The target is the head decoration protein from Rhizobium.

Target sequence: MAEFVGAHVEMGIAVKAGGSELFHPIWSETIALGGTTTQEAAGAPTLKDITVAGTLVFRVRAQSAGPIFVAKGKTPDATKAVSTAPASARAHLLASEKRDFPAAVGDKITIVSAA

Starting binder sequence: SNALPGDPYSPEEFAELERHAEAVAEEDPEAREALEAARRSGEAYEYRAVLIILRIAYLKREAERNQ

Every structure here, and every gain or loss in binding, is a computational estimate rather than a measurement.

Round 1 makes P8N+R55M in the binder, and predicted affinity goes down. In the starting design, loop residue P8 rests against the target's P25 and S28, while R55 in helix 3 only grazes target H24. The variant cannot be placed on the target with confidence. Losing proline's rigid, nonpolar ring may loosen the loop, but either substitution could be responsible. The starting design remains the current lead.

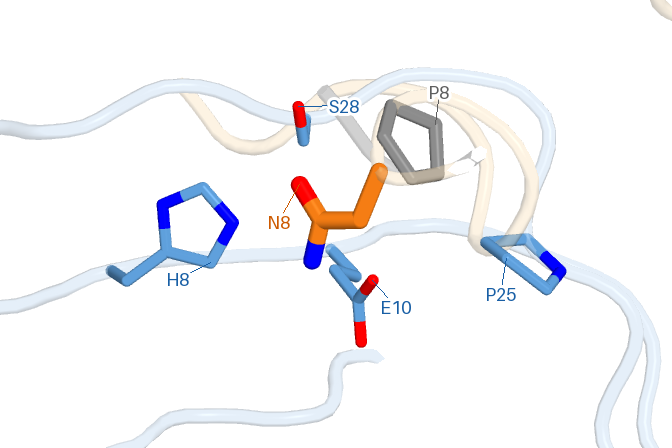
P8N is laid onto the earlier pose near target H8, E10, P25 and S28, with the old side chain gray, the new one orange and target residues blue. These views use one predicted model apiece and draw its polar contacts as dashes; only those that persist from model to model count as bonds in the text.

Round 2 introduces L4G+K60R, and the variant is predicted to associate more readily than the current lead. Binder position 4, in the N-terminal loop, has no stable contact as either leucine or glycine. In helix 3, K60 has none either, but R60 hydrogen-bonds to the backbone of target T51, plausibly helped by arginine's reach and broad hydrogen-bonding tip. The pose shifts, costing binder G6 its backbone hydrogen bond to target S28 and binder I56 its packing on target V52. Neither substitution can be credited alone, and both are carried forward.

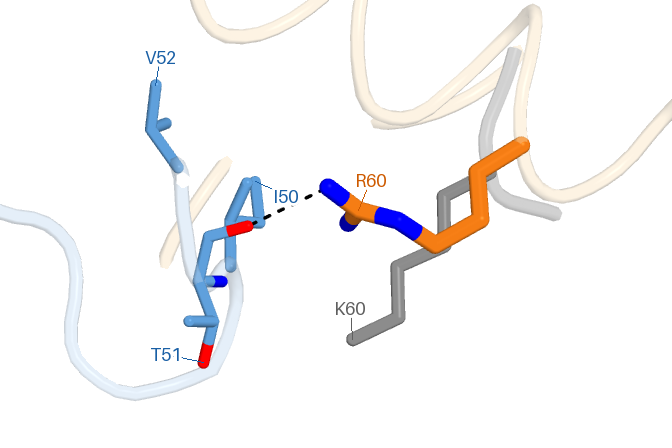
K60R is shown with target I50, T51 and V52.

Round 3 tests A57I, and in its presence modelled binding appears diminished. Binder A57, in helix 3, just brushes target I50, whereas isoleucine packs against it. An added hydrophobic contact would normally look attractive, so the contacts do not explain the loss. The branched side chain may be awkward to accommodate here, and alanine stays.

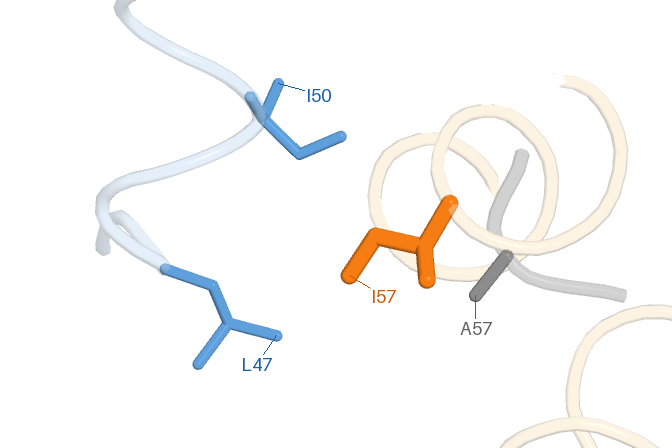
A57I is shown with target L47 and I50.

Round 4 brings A3Y+A34V, which the model estimates to boost binding. Binder A3 has no lasting contact, but Y3 lies against target T30, I31 and A32 and hydrogen-bonds to the backbone of target V5. Tyrosine suits such a site, offering a broad ring and a polar tip. In helix 2, V34 packs on target L47 as alanine did.

The pose shifts and more of the binder's loop engages: G4 makes a backbone-to-backbone hydrogen bond with target T30, P5 packs on target E29, and G6 regains its bond to target S28. The new contacts suggest that tyrosine anchors the loop, although this round does not isolate it. The pair becomes part of the current lead.

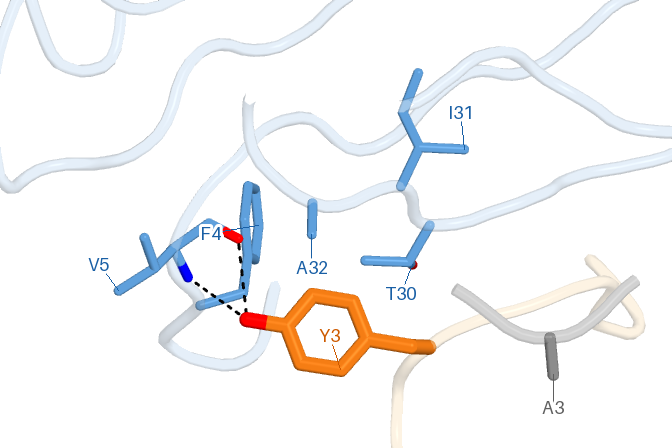
A3Y is shown with target F4, V5, T30, I31 and A32, with the old binder laid onto the new pose.

In round 5, G4H in the binder is expected to lower affinity sharply. G4 pairs its backbone with that of target T30, and with histidine there the complex has no reliable pose. Glycine probably allows a backbone shape or a close approach to the target strand that a bulky side chain prevents. G4 is retained.

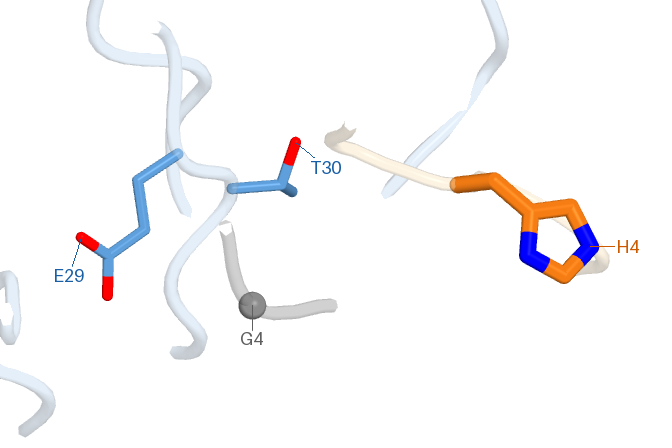
G4H is laid onto the earlier pose beside target E29 and T30.

In round 6, N2F+Y3V presumably makes the binder inferior to the current lead in predicted binding. Binder N2 has a backbone hydrogen bond to target T30, while F2 packs on target H8 instead. V3 hardly reaches target T30, giving up tyrosine's packing on target T30, I31 and A32 and its bond to target V5. The new aromatic contact apparently does not make up for what is lost, though the two effects cannot be separated. Neither substitution is kept.

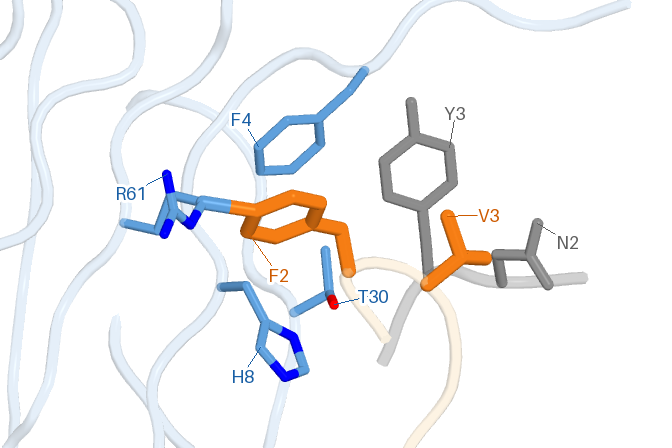
N2F+Y3V is shown with target F4, H8, T30 and R61, with the old binder laid onto the new pose.

Round 7 makes N2A alone, and predicted affinity falls steeply. The backbone hydrogen bond from binder N2 to target T30 disappears, and A2 finds no consistent contact. Alanine has the same backbone groups, so the effect is probably indirect: asparagine may help hold the end of the chain in a suitable shape. N2 stays.

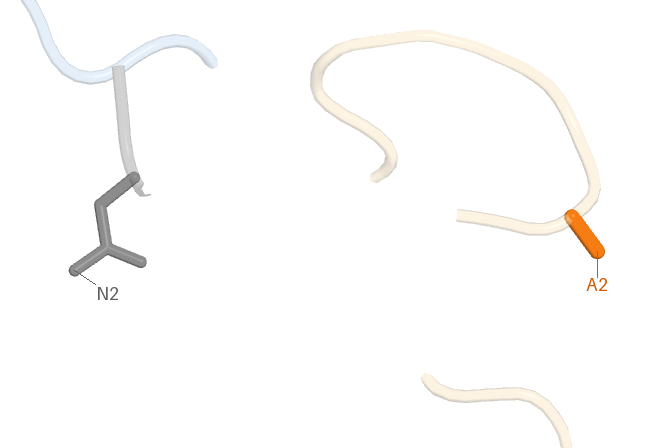
N2A is shown with the old binder laid onto the new pose and no target residue close enough to be drawn.

Round 8 introduces E30W+Y45L, and the variant is predicted to associate far less readily than the current lead. Binder E30, in helix 2, packs on target L47 and K48 and hydrogen-bonds to the backbone of target K48 and D49, despite the nearby negative charge of D49. Binder Y45, in helix 3, packs on target M11, I26, W27 and A42 and bonds to the A42 backbone.

The variant yields no dependable pose. Leucine lacks tyrosine's breadth and hydroxyl, and tryptophan puts a bulky ring at a partly polar site, so either could do the damage. Both are discarded.

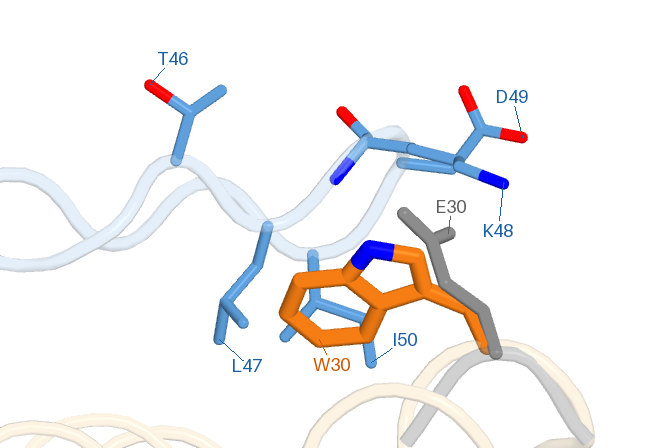
E30W is laid onto the earlier pose near target T46, L47, K48, D49 and I50.

Round 9 tests V50A, and in its presence modelled binding appears greatly enhanced. Binder V50, in helix 3, packs on target P45. Alanine only skims that proline, and binder V34 now packs on it. The smaller side chain may let the target loop settle more comfortably against helices 2 and 3, and alanine also favors a helix more than valine does. V50A joins the current lead.

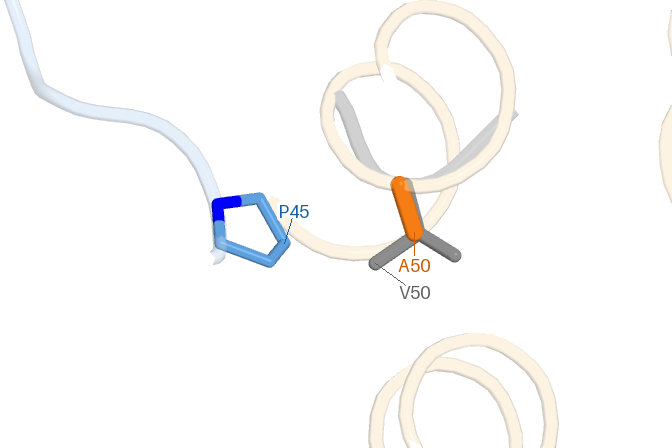
V50A is shown with target P45.

Round 10 brings E30R, which the model estimates to diminish binding. Binder E30 packs on target L47 and K48, whereas R30 forms a salt bridge with target D49 and loses that packing. Reversing a charge near an aspartate looks sensible, but an exposed salt bridge may be worth less than glutamate's fit at the start of the target's short helix, where an acidic group is often favorable. E30 is retained.

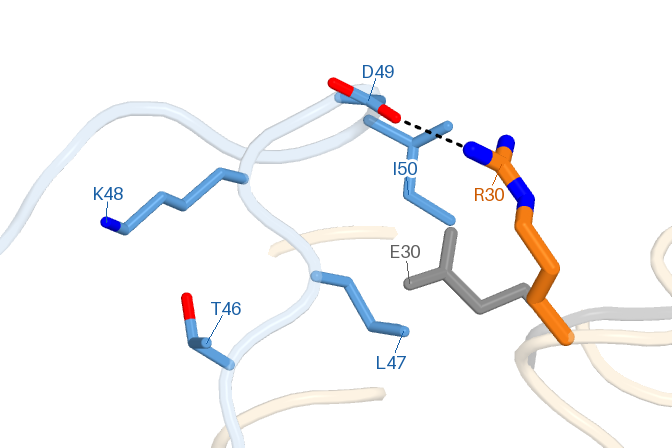
E30R is shown with target T46, L47, K48, D49 and I50.

In round 11, E30F+L54F in the binder is expected to lower affinity severely. In the current lead, binder E30 lies against target L47 and K48, and L54 in helix 3 makes only glancing contact with target L47. With both phenylalanines, the binder's placement is uncertain. The rings may crowd the area around target L47, but their separate effects are unknown. Neither is kept.

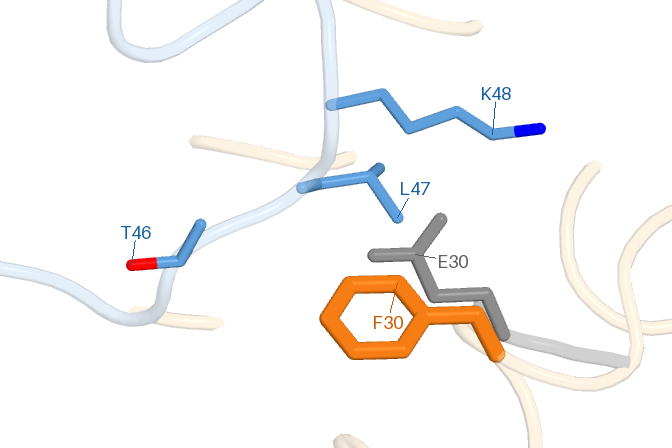
E30F is laid onto the earlier pose near target T46, L47 and K48.

In round 12, P5A+I56L presumably leaves the binder far inferior to the current lead in predicted binding. In the binder's loop, P5 packs on target E29 and Q39, and alanine keeps only E29. In helix 3, I56 packs on target I13, V15, H24 and I50. Leucine keeps V15 and H24 but trades I13 and I50 for target V52, and binder I53 also loses target I13. This hydrophobic patch may be sensitive to where a side chain branches, although a looser loop could contribute too. The current lead is unchanged.

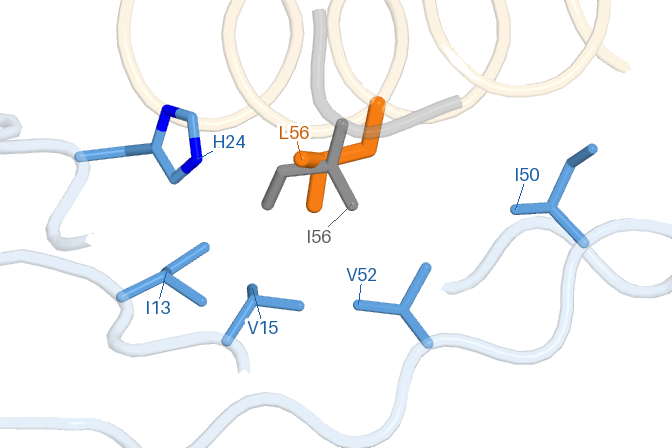
I56L is shown with target I13, V15, H24, I50 and V52.

Round 13 makes A49L, and predicted affinity drops heavily. Binder A49, in helix 3, fits against target I26 and A44. Leucine keeps I26 but meets target G43 in place of A44, while binder Y45 loses its packing on target M11 and its hydrogen bond to the target G43 backbone. The larger side chain seems to wedge into a tight space and disturb the nearby tyrosine. A49 stays.

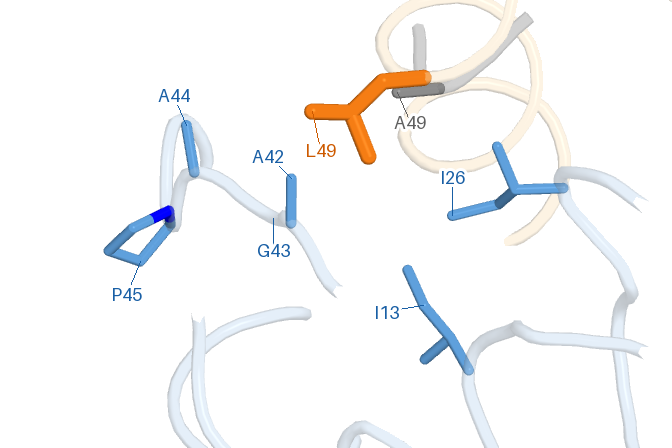
A49L is shown with target I13, I26, A42, G43, A44 and P45.

Round 14 introduces P8V+I56V, and the variant is predicted to associate much less readily than the current lead. Binder V8 keeps proline's contacts with target P25, W27 and S28 and adds target I26. The shorter V56 keeps target I50 but no longer reaches target I13, V15 or H24.

Binder R60 gains a hydrogen bond to the target D49 backbone, but the loop loosens: binder Y3 and G4 lose their bonds to target V5 and T30, and binder P5 leaves target E29. A less rigid loop and an underfilled hydrophobic patch are both plausible causes. Neither substitution is carried forward.

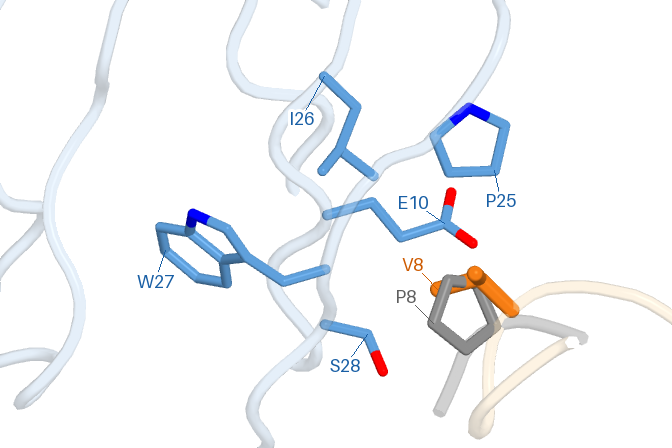
P8V is shown with target E10, P25, I26, W27 and S28.

Round 15 tests E30N, and in its presence modelled binding appears greatly diminished. Binder N30 still packs on target K48 and forms hydrogen bonds to its backbone and to target D49, but it loses glutamate's contact with target L47. Elsewhere, binder P8 gains target I26 and binder L54 packs on target L47, while binder I53 loses target I13. These exchanges do not readily explain so large a loss. Together with E30R, the result suggests that glutamate's length and charge matter more than new polar contacts, and E30 stays.

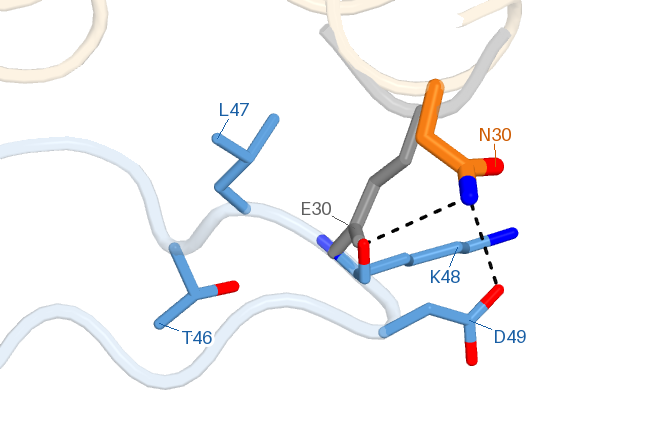
E30N is shown with target T46, L47, K48 and D49.

Round 16 brings N2S+L54R, which the model estimates to diminish binding substantially. In the current lead, binder N2 and L54 only lightly touch target T30 and L47, respectively, yet the variant has no trustworthy pose. Serine may fail to support the loop, as alanine seemed to, or arginine may place a charge in nonpolar surroundings. The round cannot distinguish these possibilities, and both substitutions are dropped.

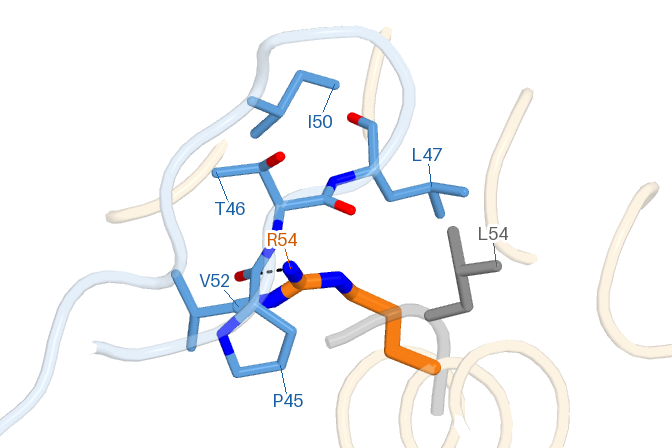
L54R is laid onto the earlier pose near target P45, T46, L47, I50 and V52.

The best design overall is the one from round 9, carrying A3Y+L4G+A34V+V50A+K60R. It is predicted to bind far better than the starting design, with a confidently modelled interface.

Final binder sequence: SNYGPGDPYSPEEFAELERHAEAVAEEDPEAREVLEAARRSGEAYEYRAALIILRIAYLRREAERNQ

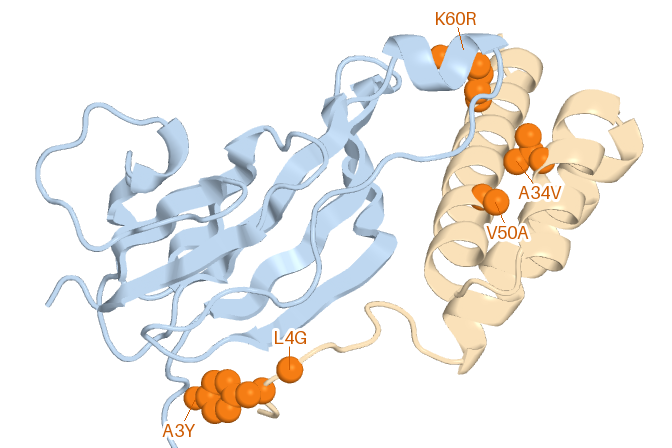
The whole final complex is shown with the target pale blue, the binder pale orange and the side chains that differ from the start as orange spheres.

For this target, the predictions favor a binder loop that runs along the strand from target P25 to I31. That loop has tyrosine at binder position 3 to cover target T30 to A32, and glycines at 4 and 6 that pair with the backbone of target T30 and S28. Asparagine at 2 and prolines at 5 and 8 appear worth keeping, though the prolines are changed only alongside other substitutions. Binder Y9 adds packing and a hydrogen bond at target P25.

Helix 3 carries the hydrophobic center of the modelled interface. Binder Y45 spans target M11, I26, W27 and A42 and bonds to the loop backbone, R48 engages target I26, and I52, I53 and I56 cover the surface around target I13, V15, H24 and I26. Of these, only Y45 and I56 are varied, each in paired substitutions that fare badly. Alanine is favored at binder positions 49, 50 and 57. Around the target's short helix, the favored arrangement has binder E30 against target L47 and K48, V34 on target P45, and R60 packing on target I50 and forming a salt bridge with target D49.

The predictions argue against bulk at binder positions 4, 49, 50 and 57, and against replacing binder E30 to gain a polar contact with target D49. They also call for caution with binder N2 and L54, whose light contacts do not make them safe to change.